Scientist: The starting design is a nanobody against a winged helix-turn-helix transcriptional regulator from Bacillota, with both chains numbered sequentially.

Target: MSGDEAGVNNGDDIRDDSDTDIEANSKKILNAISAEPKATQKRLAEATGLSTRTISREIKNLRDSGIICRIGSDRSGFWKINNCKG

Starting design: QVQLQESGGGLVQPGGSLRLSCAASGRTSPYYRMGWFRQAPGKGREFVASISVSRGTTDYTDSVKGRFTISRDNAKNTMYLQMNNLKPEDTATYYCARGLVAFFPYNLEYIDHWGQGTQVTVSS

The predicted pose of the binder on its target:
């Protein structure tokens, strides 16, 4: 069974909104977190050039997926990538 | 918990074909890529091919382009590597791996799961 990637009939909707480009946005955000684990969401918006709304949405999605977690408080804690215990 | 289980390895003559499978259990996410690495005795682990979970975007190391095809079955959460025209230099232990699309395959620190490996031996 080959060829079922990109072969879904409704993939065209992904191209209408850059905010749905999961690979591009997650690369920016995760690289920024890796460089500055203590960054707040406001600092992540500054570092990535993404809107605060995009940052908030993507951080929520990454947290809900178990990919990142915040250790400590939002102001004084730090982000951890992987190995989150929940 | 996430687990990756490879299968499909074996002994094959040069020019032959094998199909590797990597069954994944546990949660998945559009933020992952899955892929194959291989390691020959006495050598480091080498990237072979990857596929993103979100769009199915593929990537291959140059030495396997045109001979290997990676694919994924979302319903079974299983990734496949079809290996055609196998050569002795393809002999290695093949490992399934999962990691974040942001870092795969070049920053292996963020590979969060590896399989146990399956042996592919190409010999006359």
């Amino acid at each position: 069974m080959s060829g079922d990637e990109a072969g879904v009939n409704n993939g065209d909707d992904i191209r209408d909104d850059s905010d749905t480009d999961i690979e591009a946005n997650s690369k920016k955000i995760l690289n920024a977190i890796s460089a500055e684990p203590k960054a707040t969401q406001k600092r992540l918006a500054e570092a990535t050039g993404l809107s605060t709304r995009t940052i908030s949405r993507e951080i929520k999605n990454l947290r809900d997926s178990g990919i990142i977690c915040r250790i400590g408080s939002d102001r004084s804690g730090f982000w951890k990538i992987n190995n989150c215990k929940g | 918990q996430v687990q990756l289980q490879e299968s499909g390895g074996g002994l094959v003559q040069p020019g032959g074909s094998l199909r590797l499978s990597c069954a994944a259990s546990g949660r998945t996410s559009p933020y992952y890529r899955m892929g194959w690495f291989r390691q020959a005795p006495g050598k480091g682990r080498e990237f072979v091919a990857s596929i993103s979970v979100s769009r199915g975007t593929t990537d291959y190391t140059d030495s396997v382009k045109g001979r290997f095809t990676i694919s994924r079955d979302n319903a079974k959460n299983t990734m496949y590597l079809q290996m055609n025209n196998l050569k002795p230099e393809d002999t290695a232990t093949y490992y399934c791996a999962r990691g974040l699309v942001a870092f795969f395959p070049y920053n292996l620190e963020y590979i969060d799961h590896w399989g146990q490996g399956t042996q592919v031996t190409v010999s006359s």

How does it sit?

Colleague: Every structure and binding effect here is a computed prediction, not an experimental finding. In the binder's CDR1, Tyr31 lies against target Ile22, Ser26, Asn61, Leu62 and Ile67 and hydrogen-bonds to Glu58. In CDR2, Ser52 bonds to target Glu23. CDR3 covers the target's helical Glu23, Lys27, Leu30 and Ser34, plus Ile67 in a loop and Ile81 in a strand.

Scientist: The first mutant has phenylalanine in place of that Tyr31, and tyrosine in place of Phe103, which touches target Leu30, Ser34 and Ile81. Does recognition improve?

Colleague: No, predicted recognition worsens greatly, with no reliable pose. Removing the hydroxyl that binds target Glu58 may hurt, as may adding one near hydrophobic residues.

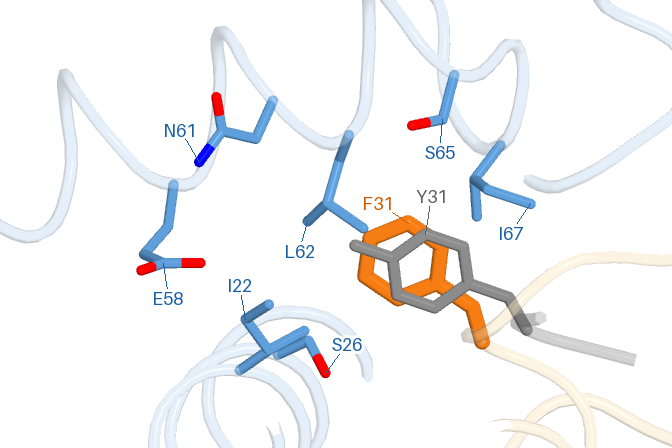
Phenylalanine in place of Tyr31 near target Glu58 and Leu62, with old side chains gray, new ones orange and the target blue in all close-ups. These views use one predicted model apiece and draw its polar contacts as dashes; a bond that most other predictions lack is treated as absent in the text.

Scientist: Take proline in place of Ala102, which rests on target Lys27 and Leu30, and asparagine in place of Asp112, which grazes target Asn82. Is recognition compromised?

Colleague: Yes, in the prediction, and the placement becomes uncertain. Proline may constrain CDR3 awkwardly, though either edit could be responsible.

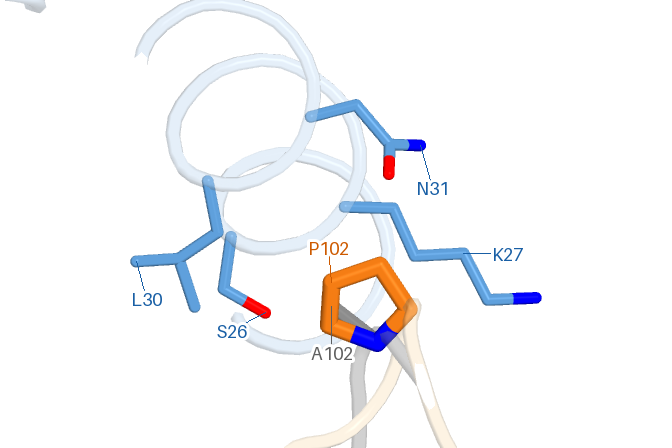
Proline in place of Ala102 near target Lys27 and Leu30.

Scientist: Gain, loss or no change from glutamate in place of Gly56, a CDR2 residue without a lasting contact?

Colleague: A predicted gain, so this becomes the working design. Glu56 finds no stable partner either. Binder Pro30 reaches target Asp19, while Tyr31 and Ser52 lose their hydrogen bonds. These contacts don't explain the gain.

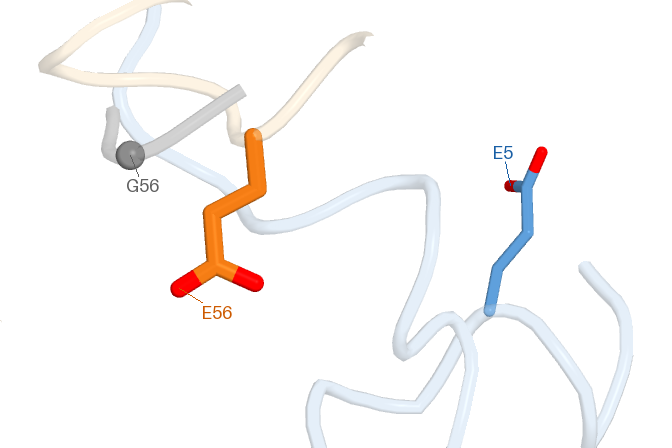
Glutamate in place of Gly56, shown with target Glu5.

Scientist: Next come proline in place of Val53, phenylalanine in place of Val101 and arginine in place of Glu109. Only Val101 holds a contact, with target Lys27. Is recognition better?

Colleague: No, it is predicted to be much worse. No dependable pose emerges, and this mutant alone cannot single out a cause.

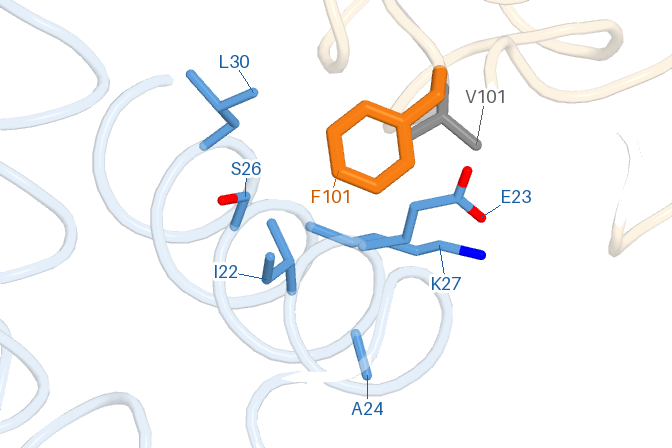
Phenylalanine in place of Val101 near target Glu23 and Lys27.

Scientist: What about isoleucine in place of Leu100, which touches target Leu30 and Ile67, and aspartate in place of Tyr106, which has no regular partner? Does recognition suffer?

Colleague: No, modelled recognition improves, and both edits are kept. Ile100 retains target Ile67, while Asp106 stays free. The binder shifts, giving up some packing, but Ser29 bonds to target Ser65 and Tyr31 to Glu58 and Asn61. Better seating of CDR1 may explain the gain.

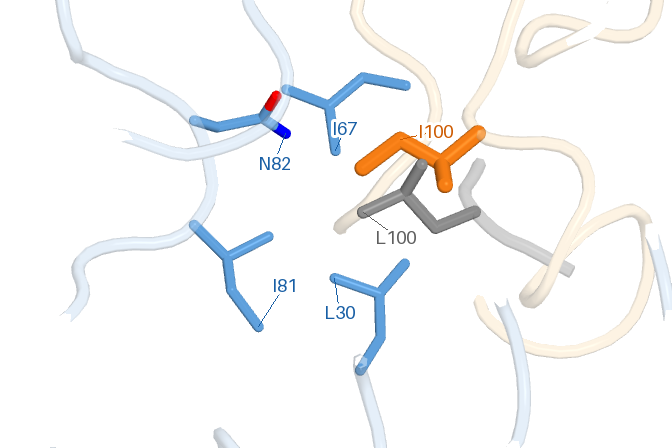
Isoleucine in place of Leu100 near target Leu30 and Ile67.

Scientist: Gain, loss or no change from proline in place of Val53 alone, still without a steady contact?

Colleague: A large predicted loss, leaving no convincing pose. Proline restricts the backbone and removes an amide hydrogen, so it may distort CDR2.

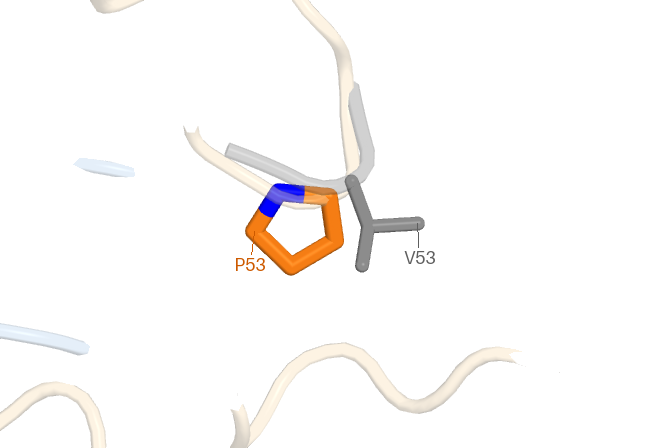
Proline in place of Val53, overlaid on the earlier pose, with no target residue close enough to draw.

Scientist: Combine that proline with lysine in place of Arg33, which forms a salt bridge with target Glu23, and leucine in place of Phe103, which lies on target Leu30. Does recognition improve?

Colleague: No, computed recognition falls sharply. Both contacts survive, and Pro53 brushes target Asp19, which trades a bond from binder Thr57 for one from Ser54's backbone. The proline is the likely culprit, given its effect alone.

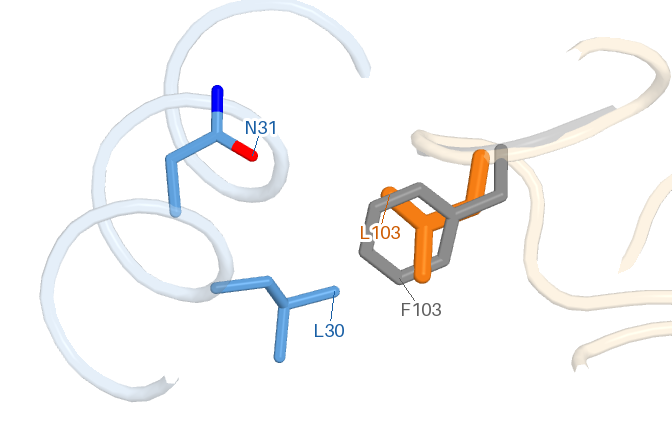
Leucine in place of Phe103 near target Leu30 and Asn31.

Scientist: Does phenylalanine in place of Val101, now against target Glu23, compromise recognition by itself?

Colleague: Yes, predicted recognition declines. The ring settles on target Ser26, Lys27 and Leu30, and the binder moves. Its Pro30 and Tyr31 leave target Ile22, and Ser29 loses its bond to Ser65. In this setting, the ring seems to gain packing at CDR1's expense.

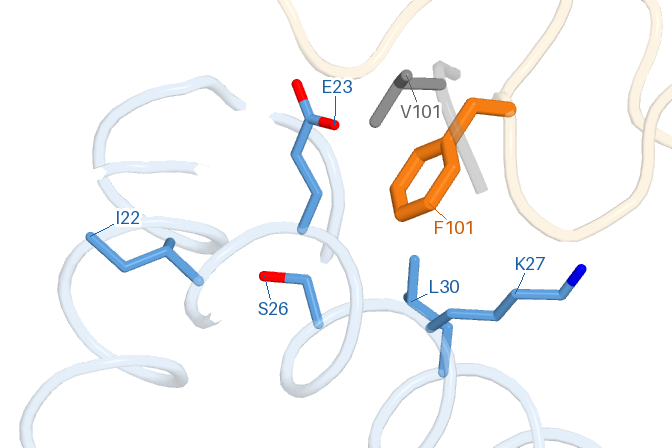
Phenylalanine in place of Val101 near target Ser26, Lys27 and Leu30.

Scientist: Try aspartate in place of Ser29, phenylalanine in place of Tyr32 and lysine in place of Glu56. Ser29 and Tyr32 bond to target Ser65, and Glu56 sits near the like-charged target Asp19. Gain, loss or no change?

Colleague: A predicted loss. Asp29 keeps its bond, and Lys56 pairs with target Asp12 and touches Ile14. Phe32 holds target Ile67 but loses Ser65, so the missing hydroxyl may outweigh the new salt bridge.

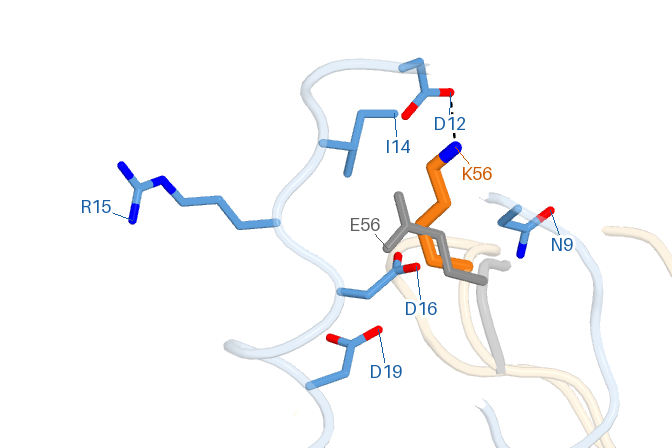
Lysine in place of Glu56 near target Asp12, Ile14 and Asp19.

Scientist: Now tyrosine in place of Thr57, leucine in place of Ile100 and tyrosine in place of Phe103. The old residues meet target Asp19, Ile67 and Leu30, respectively. Is recognition improved?

Colleague: No, it is modelled as far poorer, with no trustworthy pose. Both mutants with Tyr103 fare badly, but neither isolates it.

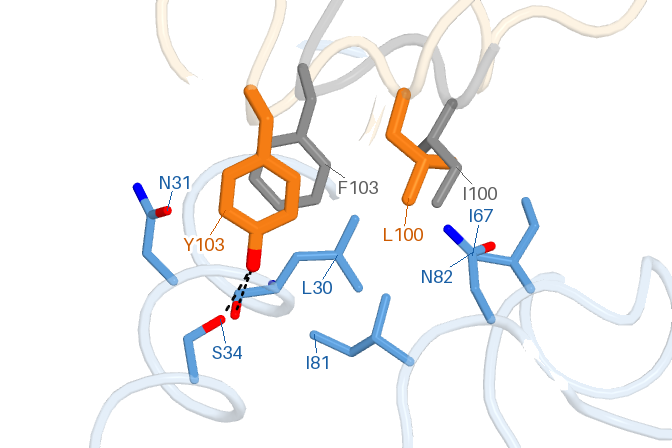
Tyrosine in place of Phe103 and leucine in place of Ile100 near target Leu30, Ile67 and Ile81.

Scientist: Consider lysine in place of Arg33, phenylalanine in place of Val101 and arginine in place of Glu109. Arg33 and Val101 both meet target Glu23, while Glu109 has no fixed partner. Is recognition compromised?

Colleague: No, predicted recognition improves, and all three join the working design. Neither Lys33 nor Arg109 holds a contact. Phe101 now lies on target Asp19 and Glu23, binder Ser29 packs against Ser65, and Phe103 reaches Lys27. Since Phe101 hurts alone, it apparently depends on its companions; perhaps the smaller Lys33 leaves it room.

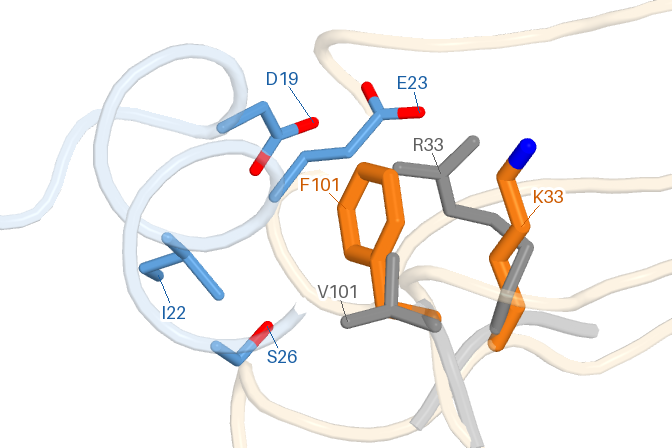
Phenylalanine in place of Val101 and lysine in place of Arg33 near target Asp19 and Glu23.

Scientist: Gain, loss or no change from valine in place of Phe103, which covers target Lys27, Leu30 and Asn31, with serine in place of Asp112, which skims target Asn82?

Colleague: A heavy predicted loss, with the pose unresolved. Valine is probably too short to span that helical surface, though the serine may contribute.

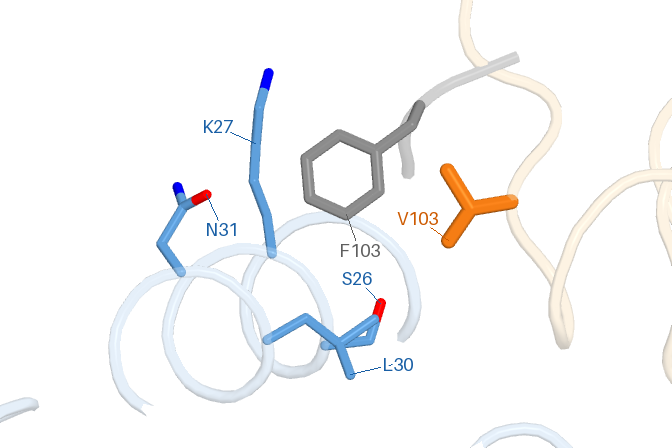
Valine in place of Phe103, overlaid on the earlier pose near target Lys27, Leu30 and Asn31.

Scientist: Take tryptophan in place of Ile100, which touches target Leu30 and Ile67, and arginine in place of Phe101, which lies on target Asp19 and Glu23. Does recognition improve?

Colleague: No, the prediction is much worse and gives no clear pose. Tryptophan may crowd the hydrophobic patch, or arginine may fail to replace the ring's packing despite its complementary charge.

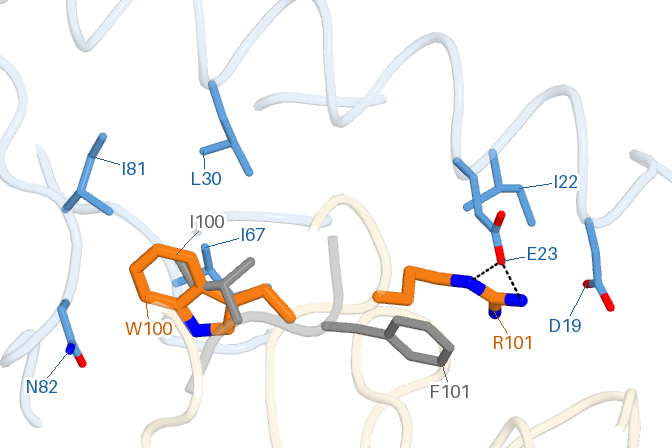
Tryptophan in place of Ile100 and arginine in place of Phe101 near target Glu23, Leu30 and Ile67.

Scientist: Next is asparagine in place of both Arg27 and Tyr31, with aspartate in place of Ala102. Arg27 bonds to target Asp64's backbone, Tyr31 to target Glu58 and Asn61, and Ala102 touches target Lys27. Does recognition suffer?

Colleague: Yes, severely in the model, which finds no settled pose. Shortening two CDR1 side chains plausibly removes too much support.

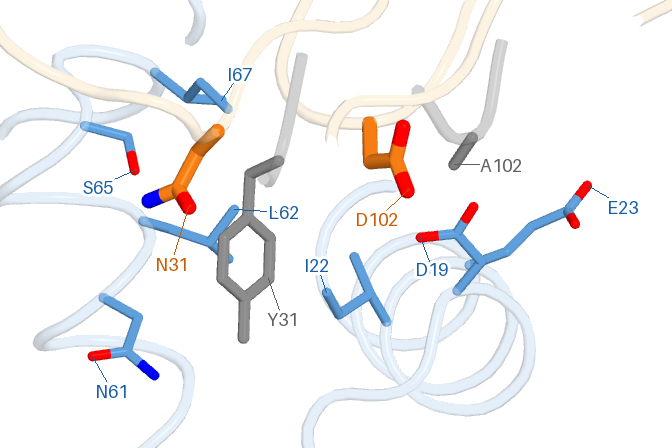
Asparagine in place of Tyr31 and aspartate in place of Ala102, overlaid on the earlier pose with target Ile22, Asn61 and Leu62.

Scientist: Gain, loss or no change from isoleucine in place of Tyr110, which bonds to target Ser34 and packs against Ile81?

Colleague: A predicted loss. Ile110 only grazes target Asn82, and binder Arg27 loses its bond to Asp64. The site seems to need tyrosine's reach and hydroxyl.

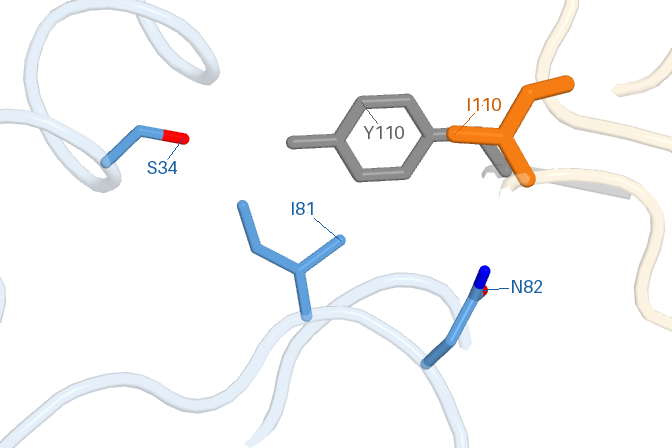
Isoleucine in place of Tyr110 near target Ser34, Ile81 and Asn82.

Scientist: What of aspartate in place of Ser29, with glycine in place of both Tyr31 and Ala102? That affects contacts with target Ser65, the Glu58 region and Lys27. Is recognition better?

Colleague: No, computed recognition drops steeply, and the placement is unreliable. Losing Tyr31's ring probably leaves a gap, although the edits can't be separated.

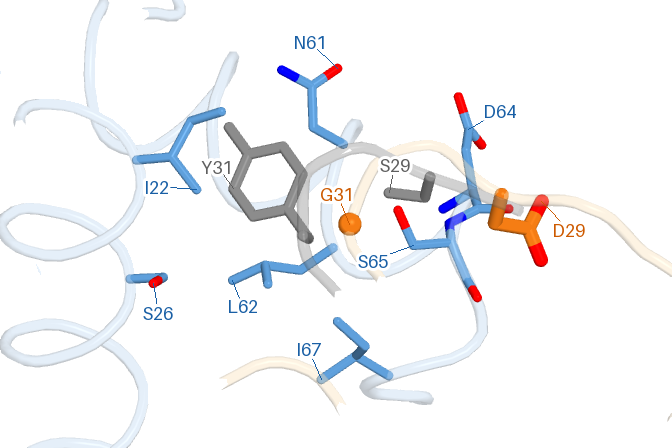
Glycine in place of Tyr31 and aspartate in place of Ser29, overlaid on the earlier pose near target Ile22, Leu62 and Ser65.

Scientist: Take lysine in place of Arg27, which lies against target Asp64 and Ser65, and proline in place of Ser54, which bonds to target Asp19. Is recognition compromised?

Colleague: Yes, the predicted damage is large. Neither new residue holds a contact. The binder shifts, its Arg55 pairing with target Glu23 while Ser29 leaves Ser65 and Pro30 leaves Ile22. Losing hydrogen bonds from both loops probably unseats it.

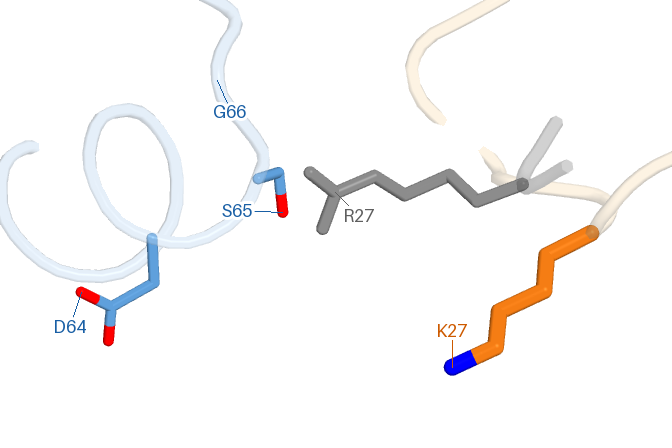
Lysine in place of Arg27 near target Asp64 and Ser65.

Scientist: Which design is best overall?

Colleague: The one carrying Lys33, Glu56, Ile100, Phe101, Asp106 and Arg109. It is predicted to be far better than the start, with a confidently modelled interface.

Final design: QVQLQESGGGLVQPGGSLRLSCAASGRTSPYYKMGWFRQAPGKGREFVASISVSRETTDYTDSVKGRFTISRDNAKNTMYLQMNNLKPEDTATYYCARGIFAFFPDNLRYIDHWGQGTQVTVSS

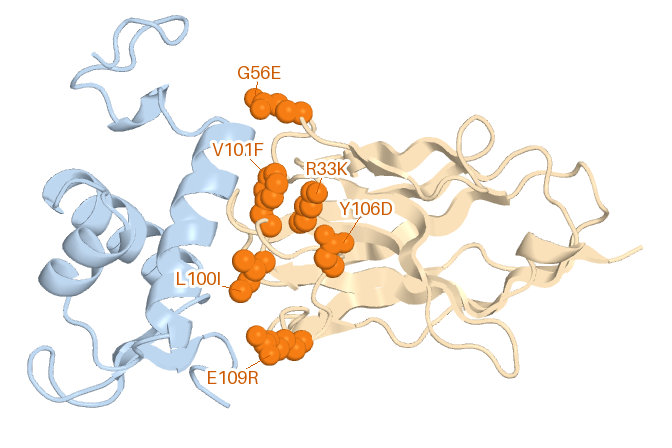
The final complex, with the target pale blue, the binder pale orange and side chains that differ from the start as orange spheres.

Scientist: What does this target want from a binder?

Colleague: The predictions favor a well-seated CDR1, with Tyr31 packing between target Ile22 and Leu62 and bonding to Glu58 and Asn61, and with Arg27, Ser29 and Tyr32 bonding around target Asp64 and Ser65. In CDR2, the small hydroxyl-bearing Ser52, Ser54 and Thr57 engage target Asp19, whose backbone Glu56 binds despite their like charges.

In CDR3, they favor aliphatic Ile100 on target Leu30 and Ile67, small Ala102 on Lys27, aromatic Phe103 over Leu30, and Tyr110 reaching Ser34 and Ile81. Phe101 helps only in company with Lys33 and Arg109. They disfavor proline at binder position 53 and isoleucine at 110. Less certainly, since the edits come in groups, they disfavor replacing Tyr31 or Phe103, or trading CDR1's hydrogen bonds for new salt bridges.